Researcher: What surface of the target does the binder cover?

Modeller: A patch of strands and adjoining loops, mixing hydrophobic and charged side chains, on the biotinyl-binding domain of pyruvate carboxylase from Aspergillus terreus. Every structure and binding effect we discuss is a computed prediction, not a measurement.

Researcher: The target sequence is: KADVGDSSQVGAPMSGVVVEIRVHDGLEVKKGDPLAVLSAMKMEMVISAPHSGKVSGLLVKEGDSVDGQDLVCKIT

The starting binder, an antibody Fv, is: VH: QVQLQESGPGLVKPSETLSLTCTVSGFSISRYHLHWVRQAPGKGLEWLGVILYIGKTLYNTPFTSRLTISVDTSKNQFSLKLSSVTAADTAVYYCARSDDIEIDHWGQGTLVTVSS VL: EIVLTQSPDFQSVTPKEKVTITCRASQSVGSFLHWYQQKPDQSPKLLIKHASTLESGIPSRFSGSGSGTDFTLTINSLEAEDAATYYCQQAKRFPWTFGQGTKLEIK

The predicted pose of the binder on its target:
Amino acid sequence: KADVGDSSQVGAPMSGVVVEIRVHDGLEVKKGDPLAVLSAMKMEMVISAPHSGKVSGLLVKEGDSVDGQDLVCKIT
Amino acid sequence: QVQLQESGPGLVKPSETLSLTCTVSGFSISRYHLHWVRQAPGKGLEWLGVILYIGKTLYNTPFTSRLTISVDTSKNQFSLKLSSVTAADTAVYYCARSDDIEIDHWGQGTLVTVSS
Amino acid sequence: EIVLTQSPDFQSVTPKEKVTITCRASQSVGSFLHWYQQKPDQSPKLLIKHASTLESGIPSRFSGSGSGTDFTLTINSLEAEDAATYYCQQAKRFPWTFGQGTKLEIK
Repeated sequence: KADVGDSSQVGAPMSGVVVEIRVHDGLEVKKGDPLAVLSAMKMEMVISAPHSGKVSGLLVKEGDSVDGQDLVCKIT
Repeated sequence: QVQLQESGPGLVKPSETLSLTCTVSGFSISRYHLHWVRQAPGKGLEWLGVILYIGKTLYNTPFTSRLTISVDTSKNQFSLKLSSVTAADTAVYYCARSDDIEIDHWGQGTLVTVSS
Repeated sequence: EIVLTQSPDFQSVTPKEKVTITCRASQSVGSFLHWYQQKPDQSPKLLIKHASTLESGIPSRFSGSGSGTDFTLTINSLEAEDAATYYCQQAKRFPWTFGQGTKLEIK
């Protein structure tokens, strides 16, 4: 689970299936950049970078399932 | 009533392409994820792959080069093609659906035998 | 890939008894663990979704519990129609995998 007190940790916003990964470890991102796309009951949910930084610790792959607040990656 | 039904040849020669169609009723295939799963005689279940409702396909690693899953929304059908088959591909093949996380409906299954 | 190991592989049981089947995952799957029943010459049928949620239309004698790596399917008072092979399946990590199955037979 993502630690809500650690702003570098990015959690999944809801339960669903990861249908696309838009980043890799080491990629520099800006606030709002797409990190991954989640499929939940006919809705696409884009998981976006909450702030600028460097992606690390990417924990999900396409086809994986997540619950809300499952850790997706860190941005430091 | 949700139903899925597999159809296709029951006998395929080695090195040829196994081709199956799943015809569905009681739901629109554009609203669900669509899976293929197989079961070799006397063995357990093996997940082959899925086409997500957004059109993206994901294949189990051993099948990445041989498996194609596709849909025909106008016929409410989706299909499997598995190329270069061997005796190891002999199995009952099931089509199935899920909305996100679990497979909630399965077809009846069709036995495909790979034999000379 | 996540390996699911069921126990026992086979059990011969008497009607009305309580039956417990376990599933252990090689790494955490959270609650993304489902149970299916497969009767002879039939396709699998979903029993329990998301570790513990009973699928609509499934008798209440079936229940599921667990999270992470250790899961249990329980049949509280076995009926003759419950003779089948039971599979756990994880959907946490690609690729989805199934346990090897547990076959229940009636004495």

Modeller: Numbering is sequential along each chain. HC and LC mark the binder's heavy and light chains, and unmarked residues belong to the target. Each variant is compared with its parent, the best design so far.

Researcher: What does HC D100S do, in CDR-H3?

Modeller: The predicted effect is neutral, with variant and start equally poor. The mutation removes a negative charge, but neither design settles into a reliable position on the target, so there are no contacts to compare.

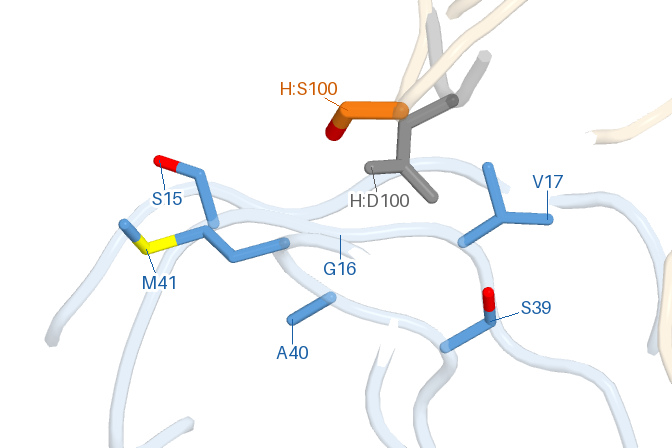
HC D100S near S39, A40 and M41, with the old side chain gray, the new one orange and target residues blue. In every panel, a dashed line is a polar contact in that particular model; the text goes by what most predictions agree on, which may be fewer bonds.

Researcher: And LC F94Y, in CDR-L3?

Modeller: It is just as poor by the score. Tyrosine keeps the aromatic ring and adds a hydroxyl, and the binder's placement remains uncertain.

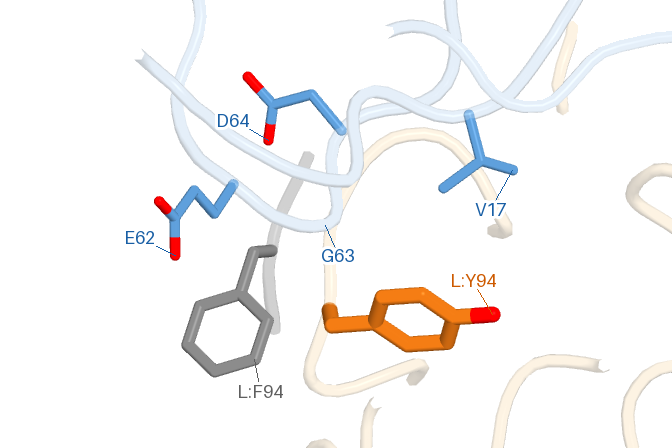
LC F94Y beside V17, E62, G63 and D64.

Researcher: What about LC H50N/K92L, in CDR-L2 and CDR-L3?

Modeller: Predicted affinity stays equally low. An amide replaces a ring and a hydrophobic side chain replaces a charged one, still without a dependable model of the complex.

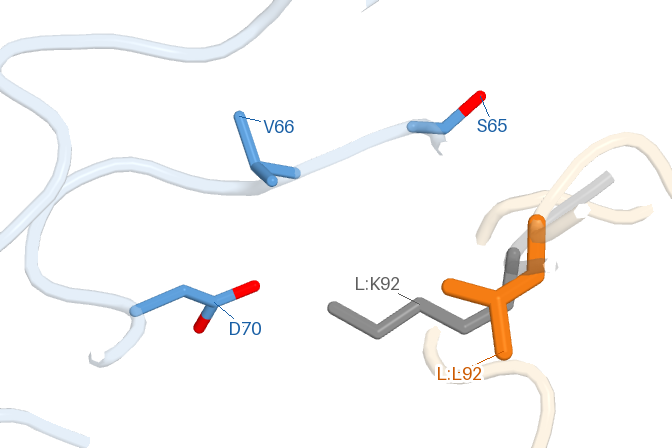
LC K92L near S65, V66 and D70.

Researcher: How does HC D100N/LC K92R fare?

Modeller: The modelled interaction is no stronger or weaker. Both mutations are conservative, one neutralizing an acid and the other keeping a positive charge. The docking is unresolved, and the start remains the parent.

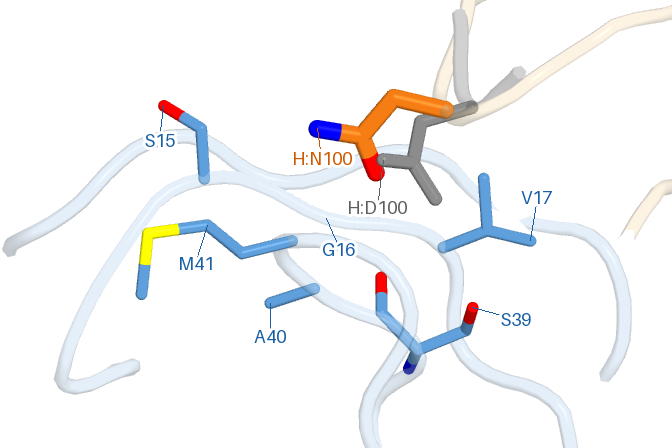
HC D100N with G16, V17, S39 and M41.

Researcher: What about HC Y53L/LC F94M, in CDR-H2 and CDR-L3?

Modeller: Predicted affinity increases greatly, and this variant becomes the parent. The binder now has a well-defined position. LC M94 rests against G63, and their backbones share a hydrogen bond, while HC L53 only grazes S39 and E44. Glycine has no side chain, so a flexible methionine may let the backbones approach where a rigid ring does not. Since the mutations come together, neither can take the credit alone.

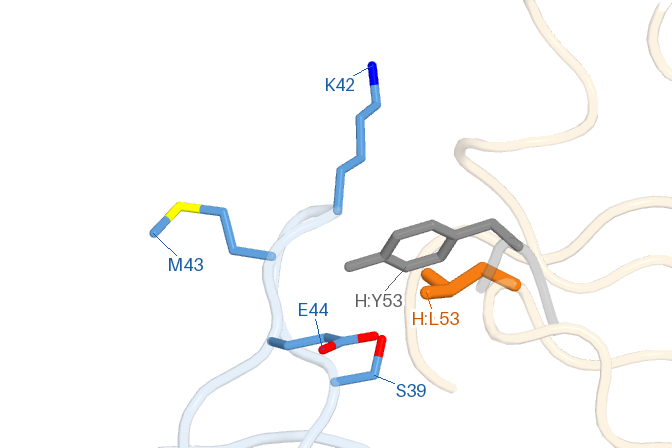
HC Y53L facing S39, K42, M43 and E44.

Researcher: What does LC K92Q do?

Modeller: It is about level with the parent by the score. Like lysine, glutamine makes two hydrogen bonds to the backbone of S65, one through its main chain and one through its side chain, so the charge seems dispensable. Elsewhere, HC L53 gains contact with S39 and HC Y32 loses its hydrogen bond to K42. The parent keeps lysine.

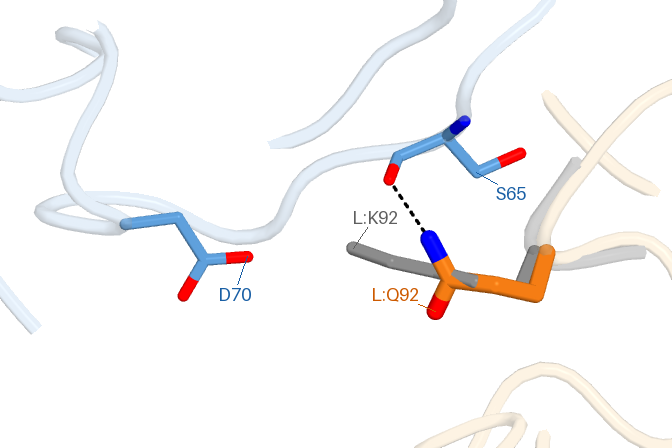
LC K92Q beside S65 and D70.

Researcher: And LC K92R/M94L?

Modeller: The modelled interaction gets weaker. LC R92 keeps both bonds to S65 and adds a salt bridge to D64, whereas LC L94 touches G63 without the backbone hydrogen bond. Heavy-chain contacts shift too, bringing HC R97 near the like-charged K42. The missing bond is a plausible cause, but the pair does not isolate it.

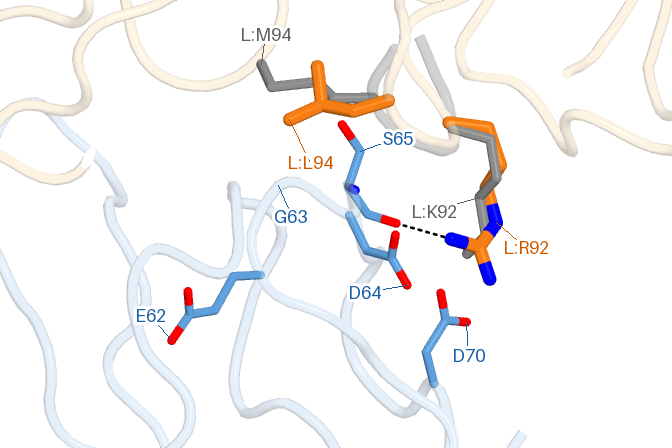
LC K92R/M94L along E62, G63, D64 and S65.

Researcher: What about LC K92R alone?

Modeller: Predicted affinity is essentially unchanged, and the parent stays. Arginine preserves both bonds to S65, here without the salt bridge, and extra CDR-H3 packing against A40 and G16 brings no evident benefit. This points to LC M94L as the likelier liability in the preceding pair.

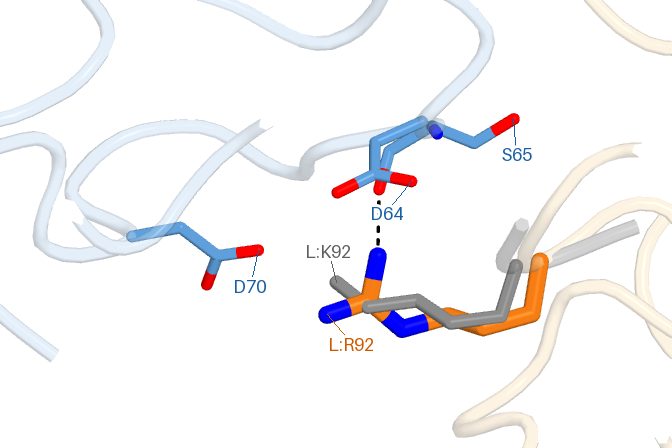
LC K92R near D64, S65 and D70.

Researcher: How does HC L53Y/D100R compare?

Modeller: It is inferior by the score. The restored HC Y53 lies against S39 and E44 and hydrogen-bonds to the E44 backbone. HC R100 trades the aspartate's hydrogen bond to the M41 backbone for packing against A40 and M41. HC D99 gains a salt bridge to K42, but HC Y32 loses its bond to that lysine and HC I54 leaves E44. With gains and losses so mixed, the contacts do not single out a cause.

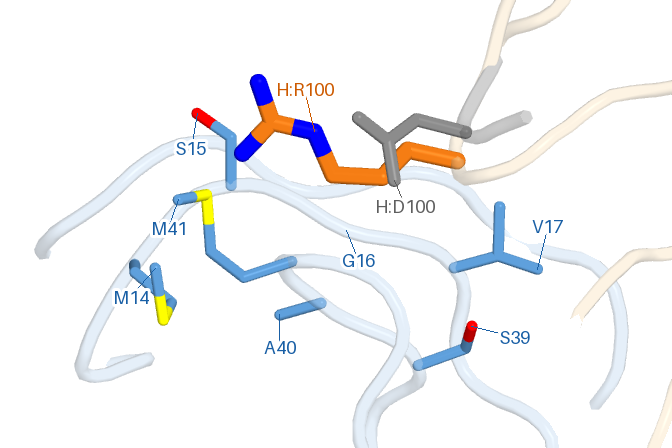
HC D100R near S15, G16, A40 and M41.

Researcher: And LC K92L by itself?

Modeller: Predicted affinity decreases, despite some new heavy-chain contacts. The main-chain bond to S65 survives, but leucine has no donor for the side-chain bond. Lysine, glutamine and arginine all supply one and perform alike, which suggests that hydrogen bonding matters more here than charge.

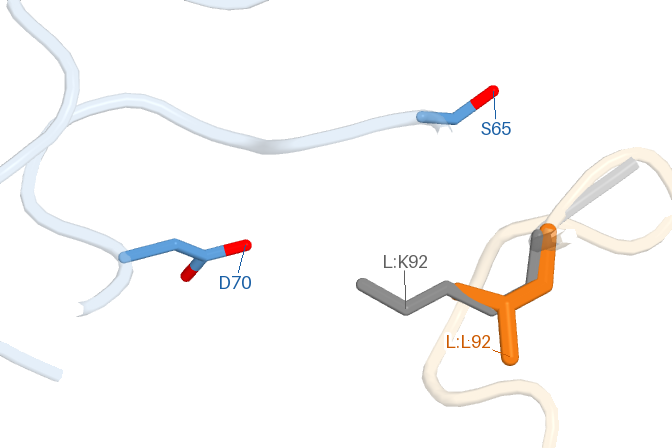
LC K92L beside S65 and D70.

Researcher: What does HC L52I do, in CDR-H2?

Modeller: The predicted effect is positive, and the mutation joins the parent. Both isomers lie against V19, so the differences appear nearby. HC H33 gains packing with V17, and HC L53 with K42 and M43, while HC Y32 loses packing with K42, and HC I54 with V19 and E44. Isoleucine branches closer to the backbone, which may seat its neighbours better over these strands.

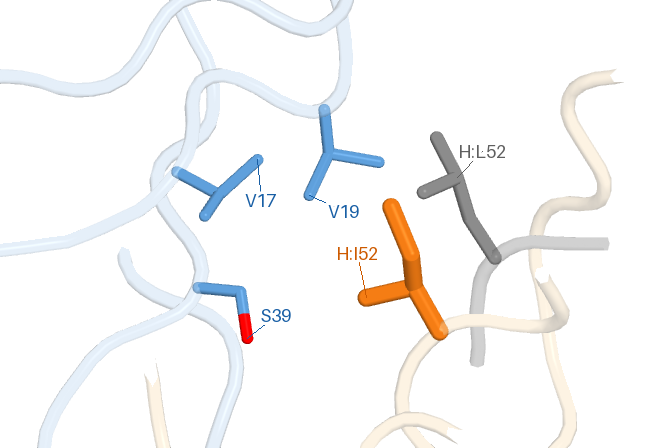
HC L52I facing V17, V19 and S39.

Researcher: What about LC M94L alone?

Modeller: The modelled interaction gets much weaker. Leucine still meets G63, but again the backbone hydrogen bond disappears. The packing of HC H33 with V17, HC L53 with K42 and LC R93 with K61 also goes, although HC I101 gains contact with V17 and S65. A branched side chain probably fits this spot less well, disturbing both chains.

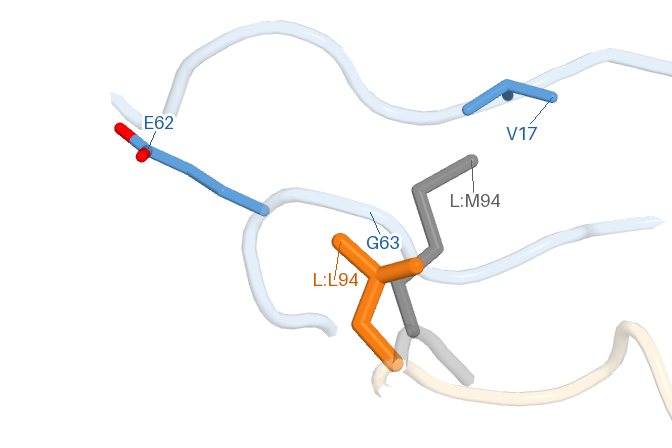
LC M94L beside V17, E62 and G63.

Researcher: And LC F32H, in CDR-L1?

Modeller: The predicted effect is roughly neutral, so phenylalanine stays. Its ring spreads across S65, V66 and D67, whereas histidine covers S65 and hydrogen-bonds to D67. That polar bond may offset the reduced packing, along with contacts lost by HC Y32 and LC R93.

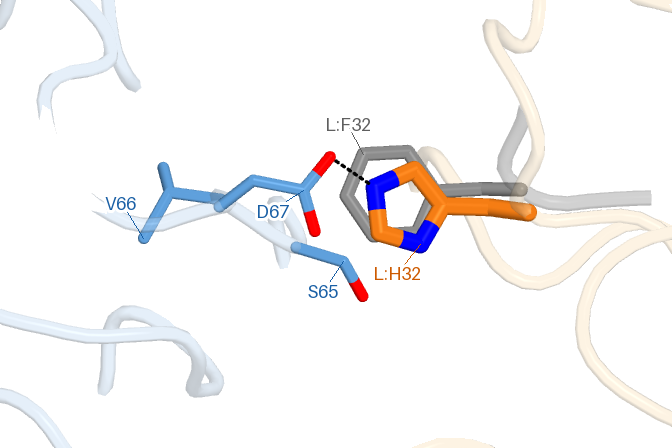
LC F32H against S65, V66 and D67.

Researcher: How does HC Y32W/LC M94Y fare, in CDR-H1 and CDR-L3?

Modeller: Predicted affinity decreases sharply. In the parent, HC Y32 hydrogen-bonds to K42 and LC M94 to G63, but with both side chains enlarged the binder can no longer be placed reliably. Either mutation, or both, could be responsible.

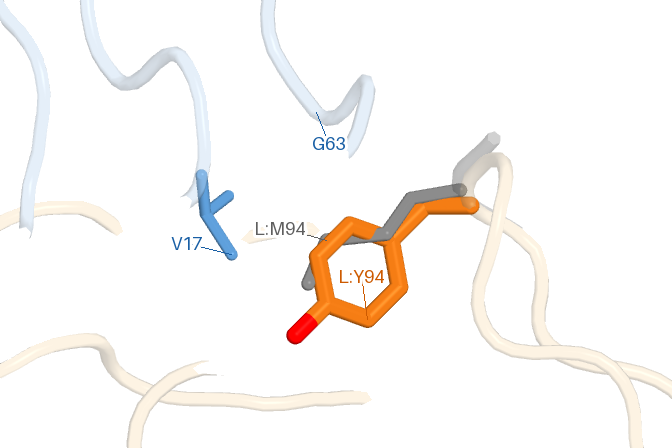
LC M94Y near V17 and G63.

Researcher: What about LC F32L/K92R?

Modeller: This variant is inferior by the score. LC R92 retains the bonds to S65, but LC L32 merely brushes that serine and gives up V66 and D67. LC R93 also loses packing with D64. Because the arginine alone is neutral in an earlier parent, I suspect the missing ring: flat phenylalanine and histidine both seem to cover this stretch better than leucine.

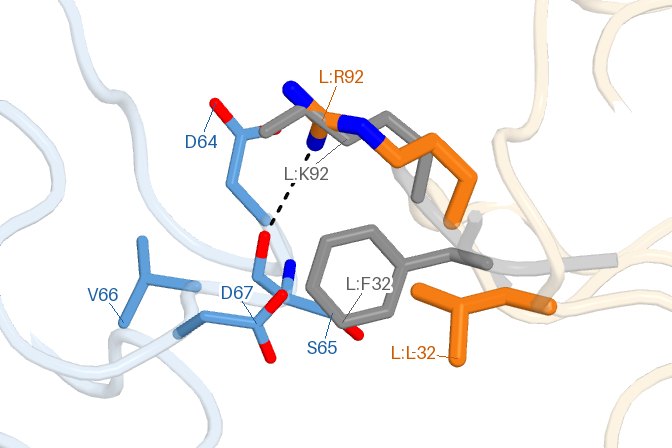
LC F32L/K92R along D64, S65, V66 and D67.

Researcher: And HC I101N, in CDR-H3?

Modeller: The modelled interaction gets stronger, and this variant becomes the parent. Isoleucine only skims G16, V17 and S65, and asparagine skims the last two, so the contacts do not explain the gain. Possibly a polar side chain suits a position where a hydrophobic one finds little to pack against.

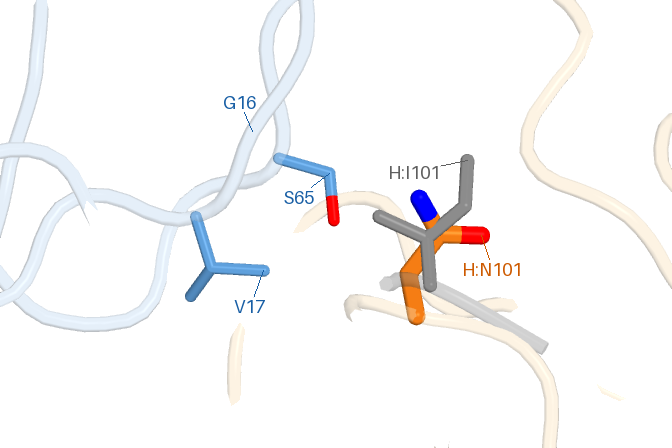
HC I101N near G16, V17 and S65.

Researcher: What does HC H33W/LC R93N do, in CDR-H1 and CDR-L3?

Modeller: The predicted effect is strongly negative. HC W33 touches V17, V19 and S39 but lacks the histidine's hydrogen bond to S39. LC N93 avoids the arginine's proximity to the positive K61, yet exchanges a salt bridge to D64 and packing with both residues for a hydrogen bond to D64. HC L53 also leaves K42 and M43. Either lost polar interaction may matter, as may the tryptophan's bulk.

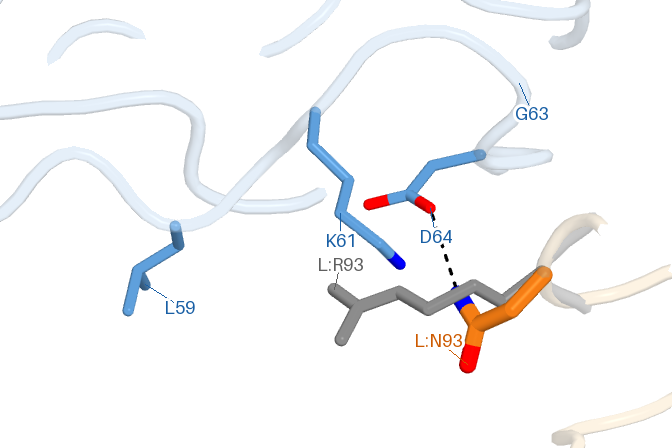
LC R93N beside L59, K61, G63 and D64.

Researcher: And LC M94Y on its own?

Modeller: It is far inferior by the score. Tyrosine, like leucine, keeps contact with G63 while losing the backbone hydrogen bond. Any of these residues has the main-chain atoms for that bond, so side-chain shape presumably decides whether they line up.

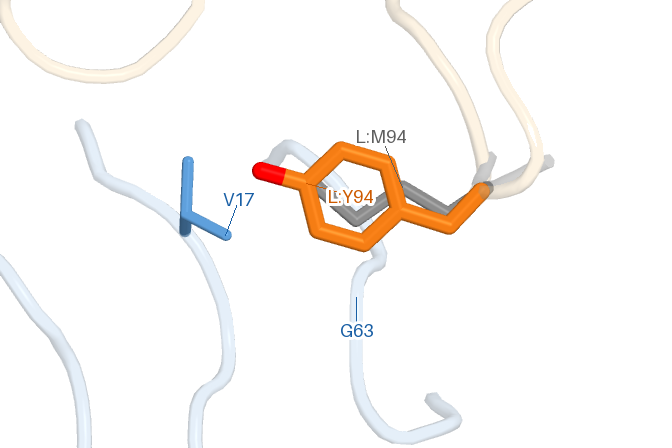
LC M94Y facing V17 and G63.

Researcher: What about HC I52M?

Modeller: Predicted affinity decreases. Methionine still reaches V19, but HC H33 loses V17 and HC Y32 trades its hydrogen bond to K42 for packing, among other shifts. Isoleucine outperforms both leucine and methionine here, suggesting that its shape matters beyond simply being hydrophobic.

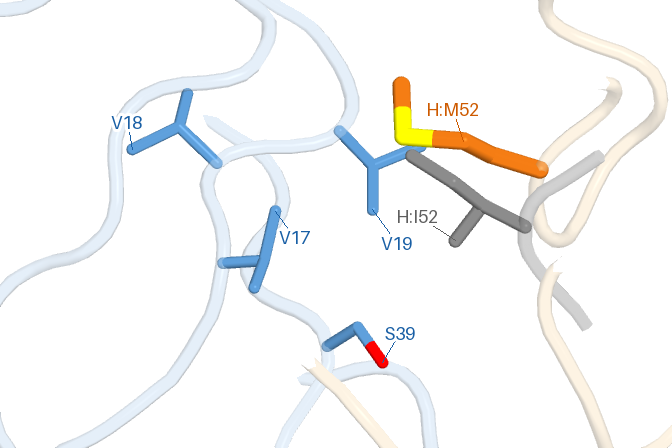
HC I52M near V17, V18, V19 and S39.

Researcher: Which design is best overall?

Modeller: The one carrying HC L52I/Y53L/I101N and LC F94M. Its predicted affinity is far above the start's, and its interface is modelled with confidence.

Its sequence is: VH: QVQLQESGPGLVKPSETLSLTCTVSGFSISRYHLHWVRQAPGKGLEWLGVIILIGKTLYNTPFTSRLTISVDTSKNQFSLKLSSVTAADTAVYYCARSDDNEIDHWGQGTLVTVSS VL: EIVLTQSPDFQSVTPKEKVTITCRASQSVGSFLHWYQQKPDQSPKLLIKHASTLESGIPSRFSGSGSGTDFTLTINSLEAEDAATYYCQQAKRMPWTFGQGTKLEIK

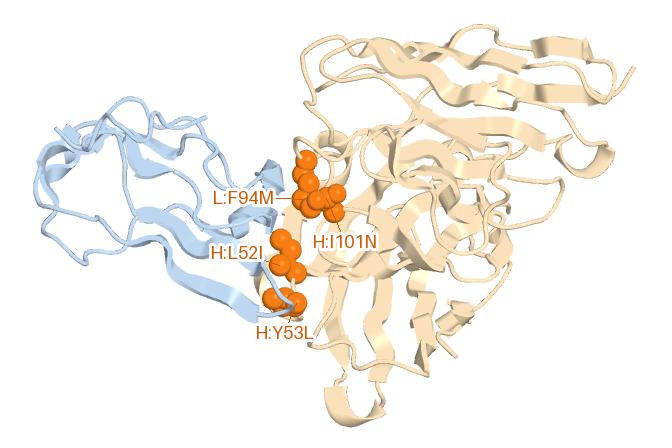
The whole final complex, with the target pale blue, the binder pale orange and side chains that differ from the start as orange spheres.

Researcher: So what does this target want from a binder?

Modeller: The predictions favor a CDR-L3 that hydrogen-bonds to the target backbone at G63 and S65. That goes with slender, unbranched methionine at LC 94 and a side-chain donor, such as lysine, glutamine or arginine, at LC 92. Between them LC R93 forms a salt bridge with D64, while a ring at LC 32, phenylalanine or histidine, meets S65 and D67.

On the heavy chain, they favor isoleucine at HC 52 against V19, and asparagine over isoleucine at HC 101. HC H33 touches V17 and bonds to S39, and HC R31, HC Y32, HC L53 and HC D99 gather around K42, though no variant isolates their separate contributions.

The clearest things to avoid are leucine or an aromatic ring at LC 94, leucine at LC 92 and methionine at HC 52. Leucine at LC 32, tryptophan at HC 32 or HC 33, asparagine at LC 93, tyrosine at HC 53 and arginine at HC 100 are suspect only from paired mutations. In these models, extra packing elsewhere does not make up for losing a hydrogen bond to the backbone of G63 or S65.